# Replacements in a nanobody against a bacterial phasin domain-containing protein

Target, a bacterial phasin domain-containing protein: MMMQSHEIFKQMFDCNKNVYMTFLGNMNAYQEQMEKMMNLYIDQAVGMPEETKKAAREWASMYKKGFEDFQKFMDNHYRKIGMFFQTKTQVP

Starting binder, a nanobody (VHH): QVQLQESGGGLVQPGGSLRLSCAASGFTYDSVFLSWVRQAPGEGREWVSSIHRTFGDTWYADSVKGRFTIARDNVKNTLYLLMDSLKSDDTAVYYCAKSYVPENPGSASYWGQGTQVTVSS

In silico complex, binder last:
Amino acid sequence: MMMQSHEIFKQMFDCNKNVYMTFLGNMNAYQEQMEKMMNLYIDQAVGMPEETKKAAREWASMYKKGFEDFQKFMDNHYRKIGMFFQTKTQVP
Amino acid sequence: QVQLQESGGGLVQPGGSLRLSCAASGFTYDSVFLSWVRQAPGEGREWVSSIHRTFGDTWYADSVKGRFTIARDNVKNTLYLLMDSLKSDDTAVYYCAKSYVPENPGSASYWGQGTQVTVSS
């Protein structure tokens, strides 16, 4: 019973990690595209009010920092769980 | 700004070994893949290998499986490609890239300048 549950949980974890990596890959691609579009728009902003430029840069900075912190937190969580399975399943 | 700089290419004989390096800078934290892509003369770009920056999971094209090893050093922000048992078909310019999926880096905007690998007798 316990050995059977351990293998099933590990398989569920590996599948979930793959889905997570795909999800974050898509999110990072989206964030990078939005950052490039915003920088291009600001760099070409003839007539854009300085207040608007400042707000856009501040929003982008805050969003990017939040996303970085989220990724660090989630990556660390997955890493700890992955190491747990390696330690528990490796027997000489 | 993301910058990628490849090095370590050169001329080797068939069966030889070579280690490519890619120095990365300007990265903020993101959970993405680093990839090697190559382009032979007169050919399109061919994906070679990918590694996840955080987890270290690796992917290889069938044409290089068992001969090439991808690795990274997150402290130095450096990507490596260890190439063993080189063949003339491996002759190409090798690029590193930031990618969001393994196996097909797509139209990633961040590519290095490339390093030439030539395998000939």
């Amino acid at each position: 019973m316990m050995m059977q549950s351990h293998e099933i949980f590990k398989q569920m974890f590996d599948c979930n990690k793959n889905v997570y990596m795909t999800f974050l890959g898509n999110m990072n691609a989206y964030q990078e595209q939005m950052e490039k579009m915003m920088n291009l728009y600001i760099d070409q902003a003839v007539g854009m009010p300085e207040e608007t430029k400042k707000a856009a840069r501040e929003w982008a900075s805050m969003y990017k920092k939040g996303f970085e912190d989220f990724q660090k937190f989630m990556d660390n969580h997955y890493r700890k769980i992955g190491m747990f399975f390696q330690t528990k399943t490796q027997v000489p | 700004q993301v910058q990628l700089q490849e090095s370590g290419g050169g001329l080797v004989q068939p069966g030889g070994s070579l280690r490519l390096s890619c120095a990365a800078s300007g990265f903020t934290y993101d959970s993405v893949f680093l990839s090697w892509v190559r382009q032979a003369p007169g050919e399109g770009r061919e994906w070679v290998s990918s590694i996840h920056r955080t987890f270290g999971d690796t992917w290889y094209a069938d044409s290089v499986k068992g001969r090439f090893t991808i690795a990274r050093d997150n402290v130095k922000n450096t990507l490596y490609l260890l190439m063993d048992s080189l063949k003339s078909d491996d002759t190409a310019v090798y690029y590193c890239a930031k990618s969001y999926v393994p196996e097909n880096p797509g139209s990633a905007s961040y590519w290095g300048q490339g390093t030439q690998v030539t395998v000939s007798s």

The site is a helical surface of the target. Its Y20, M21, L24 and Y78 offer nonpolar contact, while K17, E32, E68 and D75 supply charges. The binder's CDR1 loop lies against target N28 and the stretch from K64 to D75. CDR2 covers the area around target M21, and CDR3 reaches target G25 to E32. Residues are numbered sequentially along each chain, without an antibody numbering scheme.

Every structure and outcome here is computed, and none rests on a binding measurement. Each candidate is made from the running best, initially the starting binder, and compared with it.

## F55Q

Binder F55 in CDR2 rests against target K17, Y20, M21, D75 and Y78. What happens with glutamine here?

Result: The candidate is predicted to bind far worse. It has no reliable placement on the target. A flexible polar amide probably cannot cover this largely nonpolar patch as an aromatic ring does.

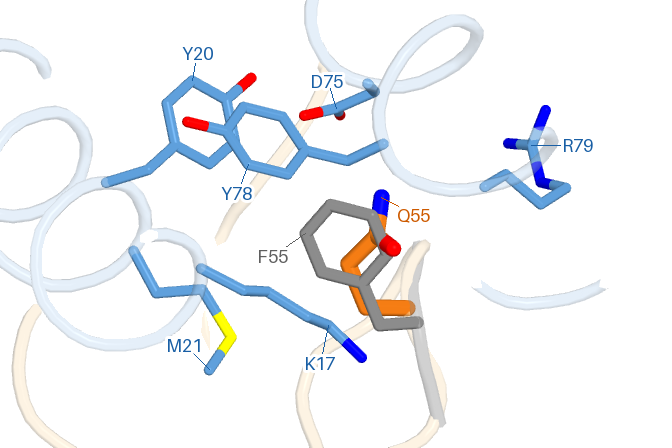
F55Q is laid onto the earlier pose, with the old side chain gray, the new one orange and target K17, Y20, M21, D75, Y78 and R79 blue. Throughout, dashed lines are the polar contacts of just the one model drawn; some don't hold up in repeat predictions, and the text doesn't count them.

## D57I

Binder D57 in CDR2 forms a salt bridge with target K17. How does isoleucine compare?

Result: The replacement is predicted to be very damaging, and the bound arrangement becomes uncertain. Isoleucine has no charge to offer the lysine, so loss of the ion pair is a likely cause.

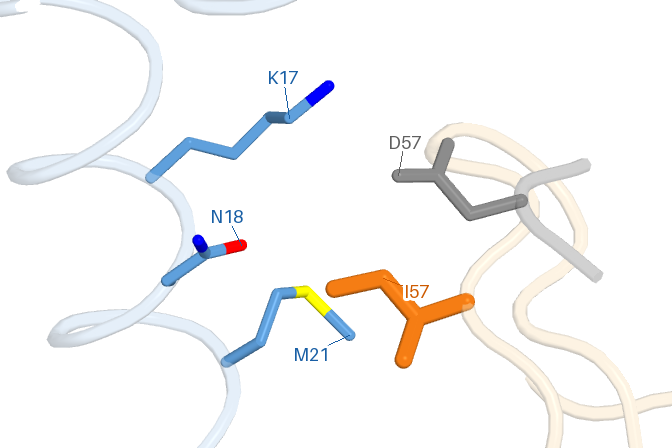
D57I is shown with target K17, N18 and M21.

## S31W

Binder S31 in CDR1 touches target L24, hydrogen-bonds to D75 and uses its backbone to bond with N28 and Q71. What does tryptophan do here?

Result: This candidate ranks far lower. No dependable complex emerges. The bulky indole probably cannot fit where serine sits, and may push the loop's backbone away from its partners.

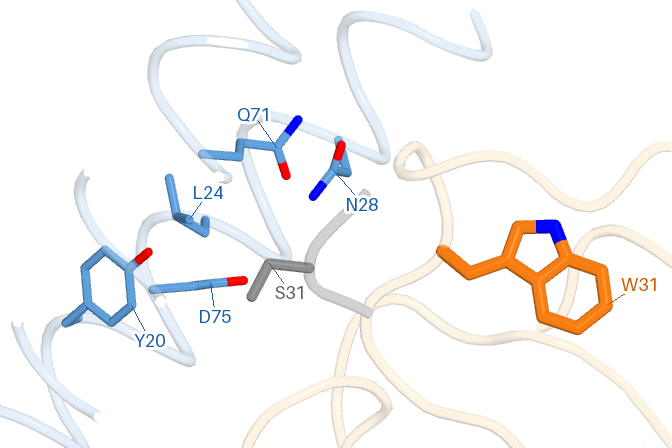
S31W is laid onto the earlier pose beside target Y20, L24, N28, Q71 and D75.

## V32R

Binder V32 in CDR1 leans on target N28. What follows from putting arginine there?

Result: The replacement is predicted to be harmful. The binder's position is left unsettled, perhaps because a long, charged side chain is hard to accommodate in a space that suits compact valine.

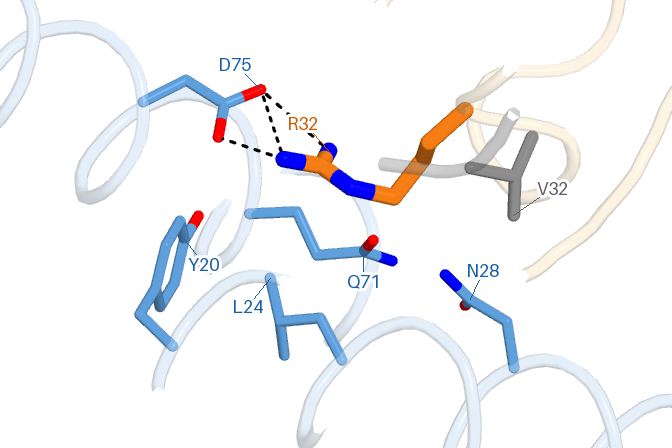
V32R appears with target Y20, L24, N28, Q71 and D75.

## T54R

Binder T54 in CDR2 sits against target D75 and hydrogen-bonds to it. How does arginine fare beside this acid?

Result: The candidate is predicted to bind worse, and its contacts cannot be assigned with confidence. Although the charges are complementary, arginine may be too long to reproduce threonine's close hydrogen bond.

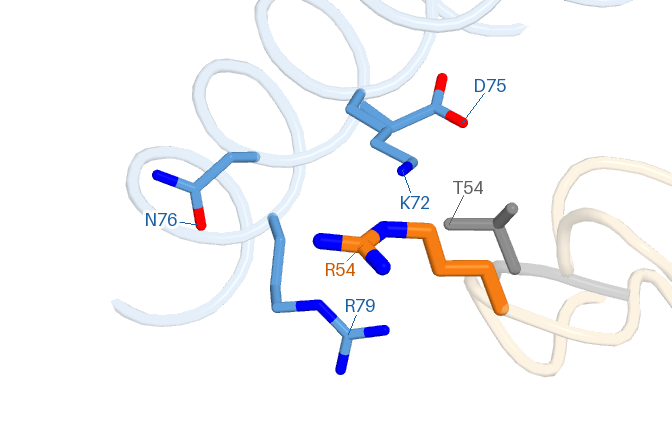
T54R is shown with target K72, D75, N76 and R79.

## Y29V + V32A + N104P

Binder Y29 in CDR1 lies along target E68, Q71, K72 and D75, hydrogen-bonding to D75. Binder V32 touches target N28, while N104 in CDR3 has no lasting contact. What do valine, alanine and proline do together?

Result: The combination ranks lower and lacks a trustworthy pose. Shrinking two CDR1 side chains plausibly removes useful packing, but proline could also reshape CDR3, and these effects cannot be separated.

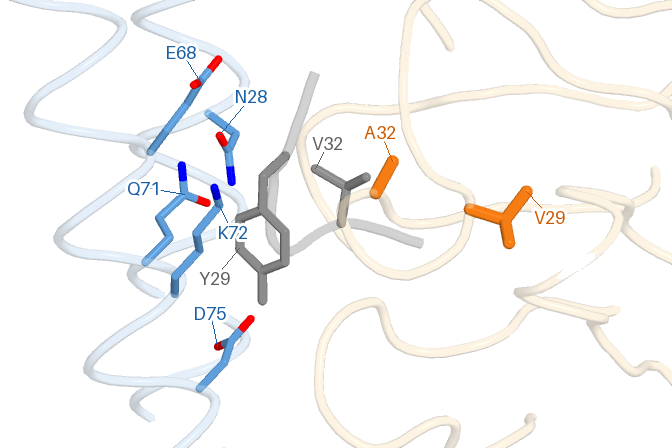
Y29V + V32A is laid onto the earlier pose near target N28, E68, Q71, K72 and D75.

## Y29F + D30R + H52F

Binder Y29 spans the target helix and bonds to its D75, binder D30 grazes target N28 and Q71, and H52 in CDR2 rests on target M21. What comes of two phenylalanines and a charge reversal?

Result: Together they are predicted to be damaging. The model gives no firm placement. Losing the tyrosine hydroxyl is one plausible cause, though either of the other replacements could contribute.

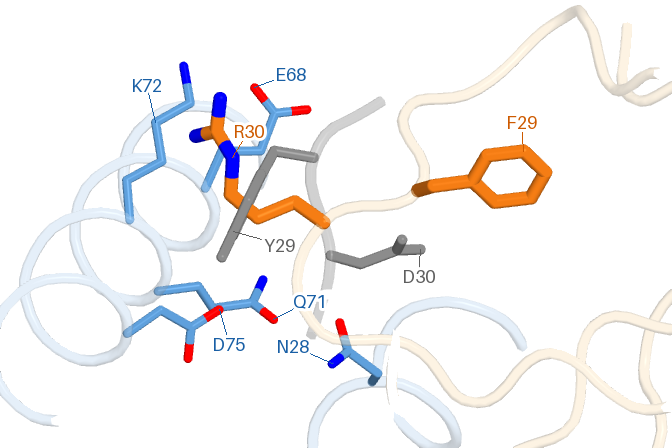
Y29F + D30R is laid onto the earlier pose near target N28, E68, Q71, K72 and D75.

## D30V + D57E + Y100M

Binder D30 brushes target N28 and Q71, and binder D57 pairs with target K17. Y100 in CDR3 covers target G25, N28, A29 and E32, hydrogen-bonding to E32. How does replacing all three turn out?

Result: The candidate is predicted to bind much worse, with no well-defined complex. Methionine lacks the ring and hydroxyl of tyrosine, and glutamate may place its charge too far out. No single replacement can be blamed.

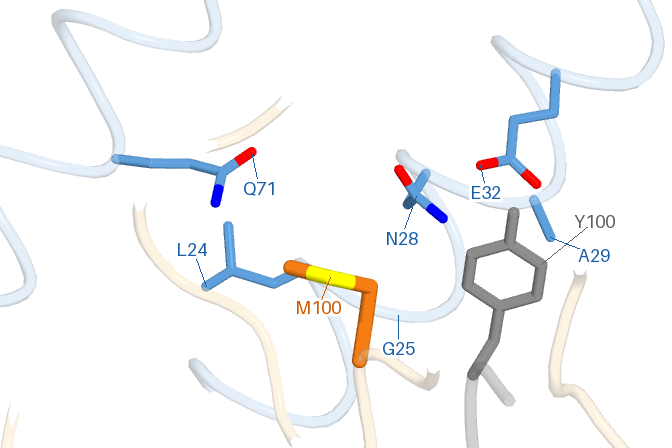
Y100M appears with target L24, G25, N28, A29, E32 and Q71.

## V101Q

Binder V101 in CDR3 makes no consistent contact with the target. What does glutamine change?

Result: The replacement is predicted to be advantageous, and this candidate becomes the running best. Q101 lies against target T22 and hydrogen-bonds to its backbone and to target N26. The longer side chain, tipped with an amide, appears to reach polar partners that valine cannot use.

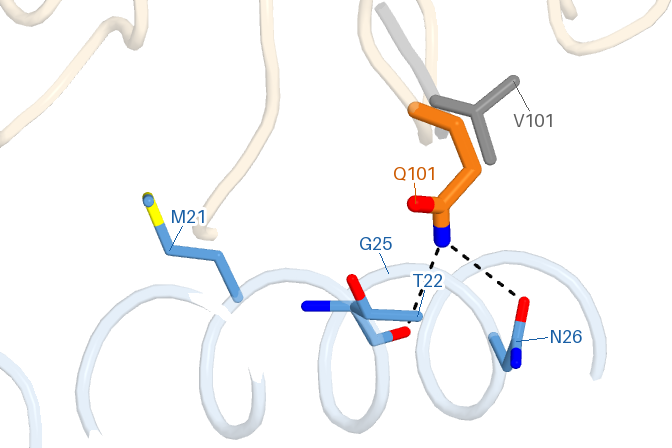
V101Q is shown with target M21, T22, G25 and N26.

## Y29I + D30Y + Q101G

Binder Y29 now contacts target Q71, K72 and D75, keeping its bond to D75. Binder D30 skims target N28 and Q71, and binder Q101 bonds to target T22 and N26. What is the effect of isoleucine, tyrosine and glycine?

Result: The candidate ranks far lower than the running best and cannot be placed reliably. Side-chain hydrogen bonding is removed from two loops at once, which probably contributes, although the individual costs are unknown.

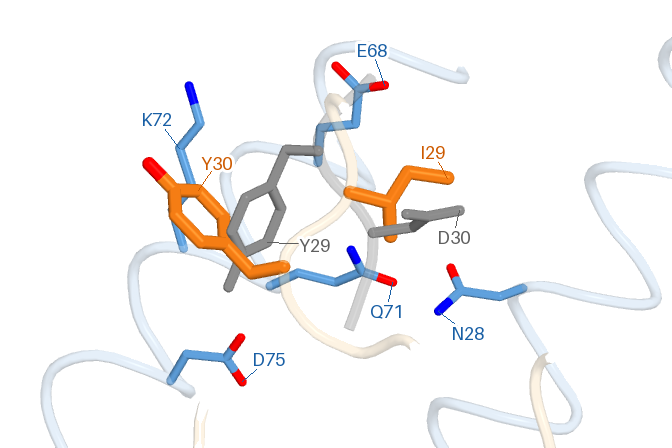
Y29I + D30Y appears with target N28, E68, Q71, K72 and D75.

## D30Y + V32A + Q101I

Binder D30 lightly touches target N28 and Q71, binder V32 only just reaches N28, and binder Q101 engages target T22 and N26. How does this set of replacements compare?

Result: The set is predicted to be harmful. Y30 grazes target K64 and E68, while A32 and I101 have no stable partners. Binder S31 loses its contact with target L24, and binder W59 with target M21, though binder K98 gains a salt bridge to target E32. The lost packing and glutamine bonds may together outweigh that gain.

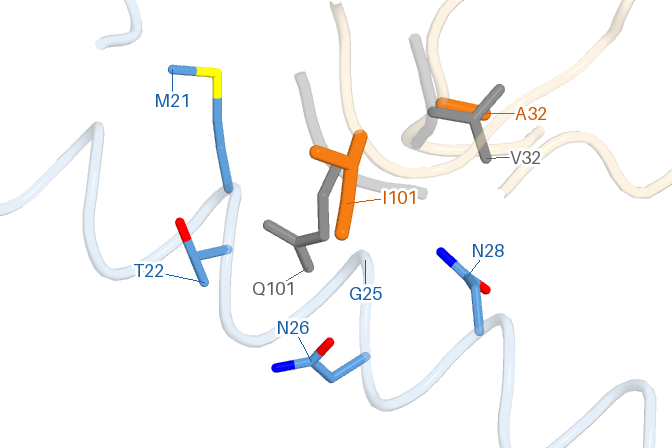
Q101I + V32A is shown with target M21, T22, G25, N26 and N28.

## W59A

In the running best, binder W59 in CDR2 lies against target M21. What happens when it is cut down to alanine?

Result: The candidate is predicted to bind better, so W59A joins V101Q in the running best. A59 makes no persistent contact, but binder V32 settles against target N28. The contacts do not fully explain the gain; removing the large ring may let the loops seat more comfortably.

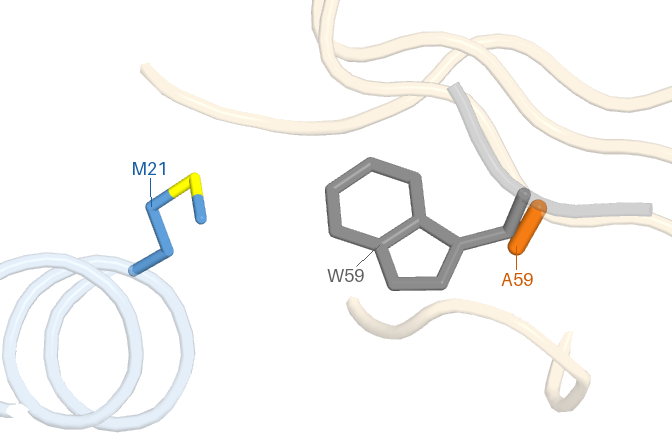
W59A is shown with target M21.

## K98H

Binder K98 in CDR3 makes only glancing contact with target E32. How does histidine fare in its place?

Result: The replacement is predicted to be severely damaging, leaving the pose in doubt. So light a contact hardly explains so large an effect. Lysine's charge may attract the glutamate from a distance, or its side chain may support the shape of CDR3.

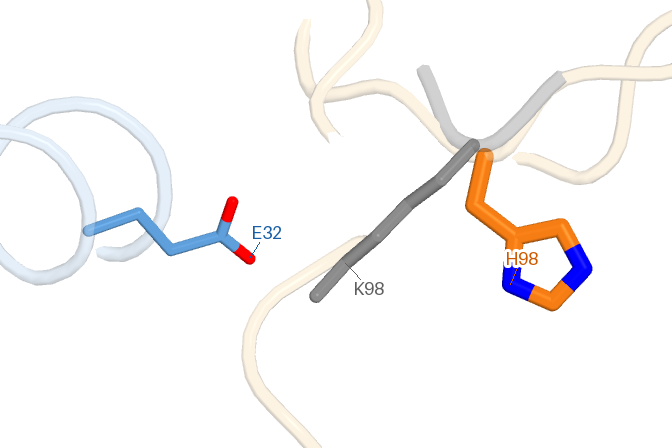
K98H is laid onto the earlier pose beside target E32.

## D30S + Y100H + E103R

Binder D30 brushes target N28 and Q71. Binder Y100 covers target G25, N28, A29 and E32 and bonds to E32, while E103 in CDR3 has no regular partner. What do serine, histidine and arginine bring?

Result: This candidate ranks higher, and all three replacements enter the running best. H100 keeps the tyrosine's contacts and hydrogen bond, S30 stays peripheral, and R103 finds no steady partner. Binder S31 gains packing against target Q71, and binder S109 gains a hydrogen bond to target E32.

A smaller ring may let CDR3 sit closer, and removing two acids while adding an arginine may suit the site's acidic residues. The credit belongs to the combination.

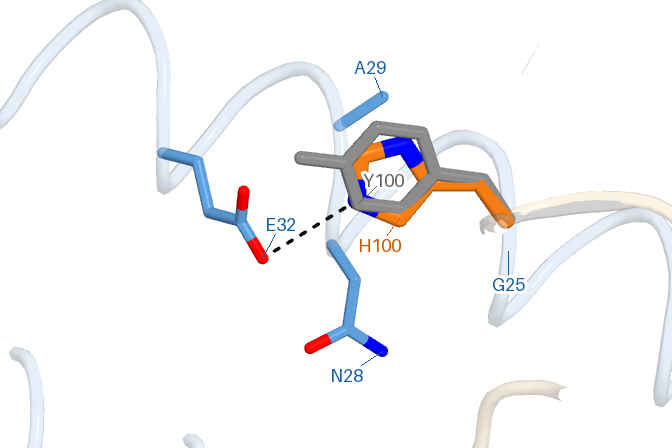
Y100H appears with target G25, N28, A29 and E32.

## K98V

Binder K98 now forms a salt bridge with target E32. What does valine do at this position?

Result: The candidate is predicted to bind far worse. No credible bound arrangement is found. Short, uncharged valine cannot pair with the glutamate, which is a likely part of the cost.

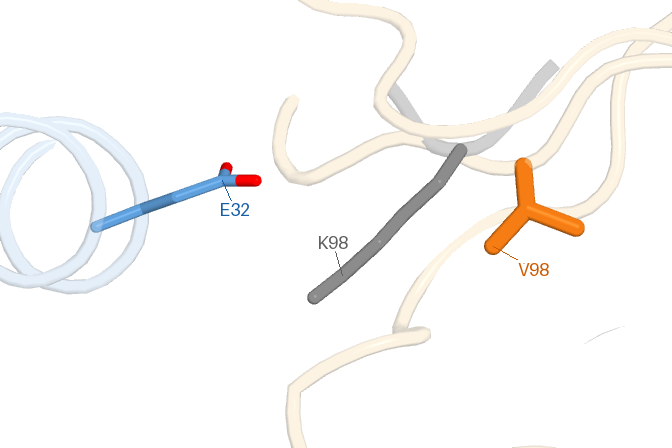
K98V is shown with target E32.

## K98N

Binder K98 pairs with target E32 through a long, charged side chain. How does polar, neutral asparagine compare?

Result: It ranks far lower, with an unresolved placement. Histidine, valine and asparagine differ chemically, yet all lack lysine's reach and dependable positive charge, suggesting that polarity alone is insufficient.

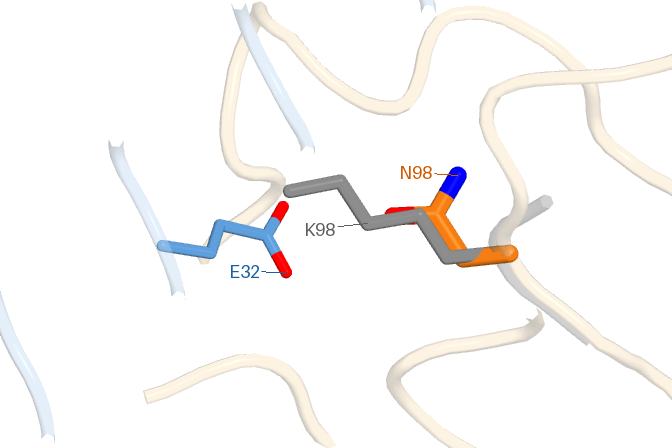
K98N is laid onto the earlier pose beside target E32.

## H52F

Binder H52 rests on target M21. What happens when phenylalanine is the only replacement?

Result: It is predicted to be very harmful. F52 still touches target M21, binder F33 joins it there, and binder D57 gains hydrogen bonds to target T89. However, packing is lost between binder S31 and target Q71, and between binder F55 and target R79. The larger, nonpolar ring seems to shift the wider interface, even though it suits methionine chemically.

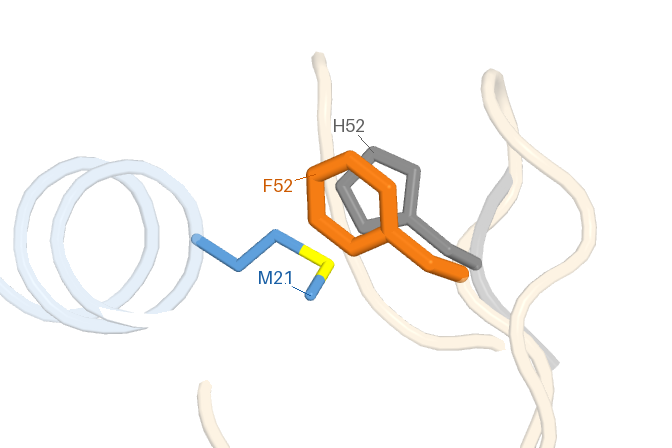
H52F is shown with target M21.

## H100D

Binder H100 lies over target G25, N28, A29 and E32 and hydrogen-bonds to E32. What follows from aspartate here?

Result: The candidate is predicted to bind much worse. D100 keeps packing only with target G25 and A29 and brings a negative charge close to E32. Binder Y29 gains contact with target N28, and binder F33 with target M21. Meanwhile, binder T28 loses its bond to target E68, and Y29 loses both its contact with target K72 and its bond to D75. Repulsion at CDR3 probably disturbs the fit as far away as CDR1.

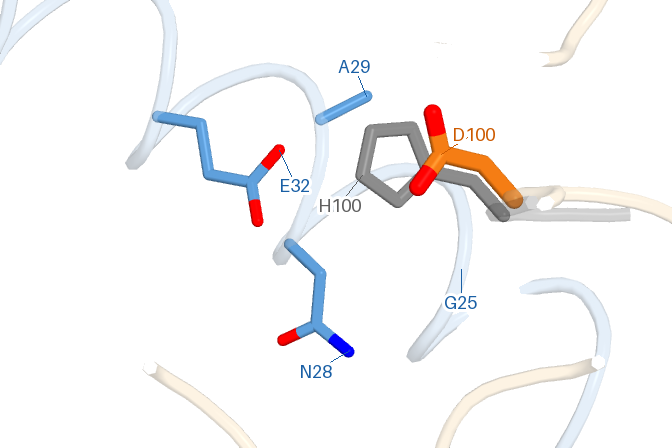
H100D appears with target G25, N28, A29 and E32.

## Y110F

Binder Y110 in CDR3 hydrogen-bonds to target E32 in the starting binder, but only skims target E32 and K36 in the running best. What does removing its hydroxyl do?

Result: The replacement is predicted to be tolerated, ranking about level, and the running best keeps Y110. F110 still grazes target E32. The hydroxyl probably matters little now that binder K98, H100 and S109 engage that glutamate.

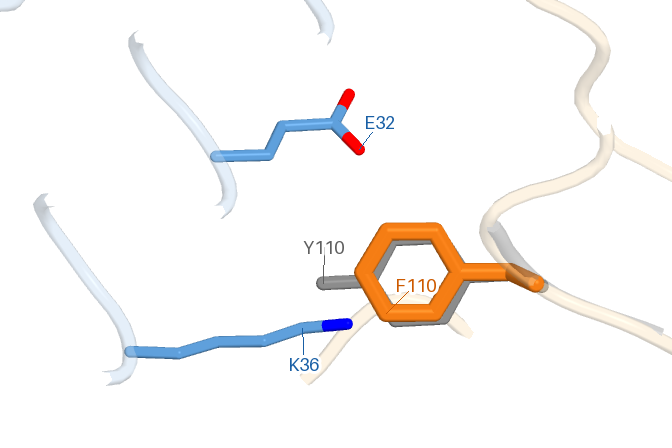
Y110F is shown with target E32 and K36.

## D30S + W59A + Y100H + V101Q + E103R

The overall best design carries these replacements. It ranks far higher than the starting binder, and its interface is predicted with confidence.

Final sequence: QVQLQESGGGLVQPGGSLRLSCAASGFTYSSVFLSWVRQAPGEGREWVSSIHRTFGDTAYADSVKGRFTIARDNVKNTLYLLMDSLKSDDTAVYYCAKSHQPRNPGSASYWGQGTQVTVSS

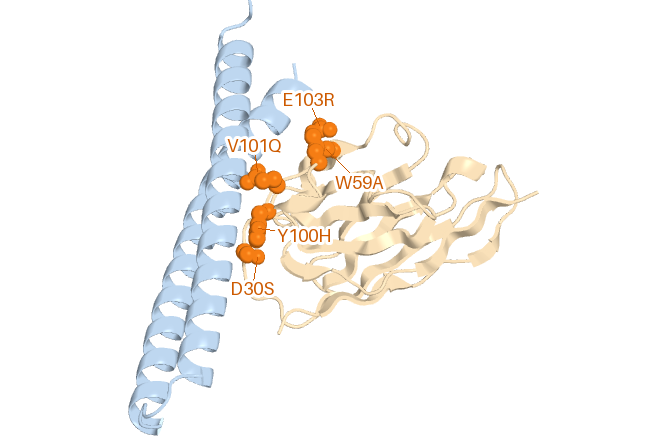
The whole final complex has the target in pale blue and the binder in pale orange, with side chains that differ from the start as orange spheres.

## What this target wants from a binder

In CDR1, the predictions favor T28 bonding to target E68, with an aromatic Y29 and a small S31 both offering hydrogen bonds to target D75. Compact V32 fits against target N28. The case for Y29 is less direct, because it is replaced only in combinations.

In CDR2, they favor aromatic F55 on the patch around target Y20, M21 and Y78, a short hydrogen-bonding T54 beside target D75, and acidic D57 opposite target K17. Histidine suits binder position 52, and alanine is preferred to tryptophan at 59.

In CDR3, they favor surrounding target E32 with a long, positive K98, a hydrogen-bonding ring at position 100, and S109. The amide of Q101 extends the interface to target T22 and N26, while the hydroxyl of binder Y110 appears dispensable in the final design.

The predictions argue against an acid at binder position 100, shorter neutral side chains at 98, tryptophan at 31, arginine at 32 or 54, and phenylalanine at 52. They also disfavor giving up the ring at 55 or the charge at 57.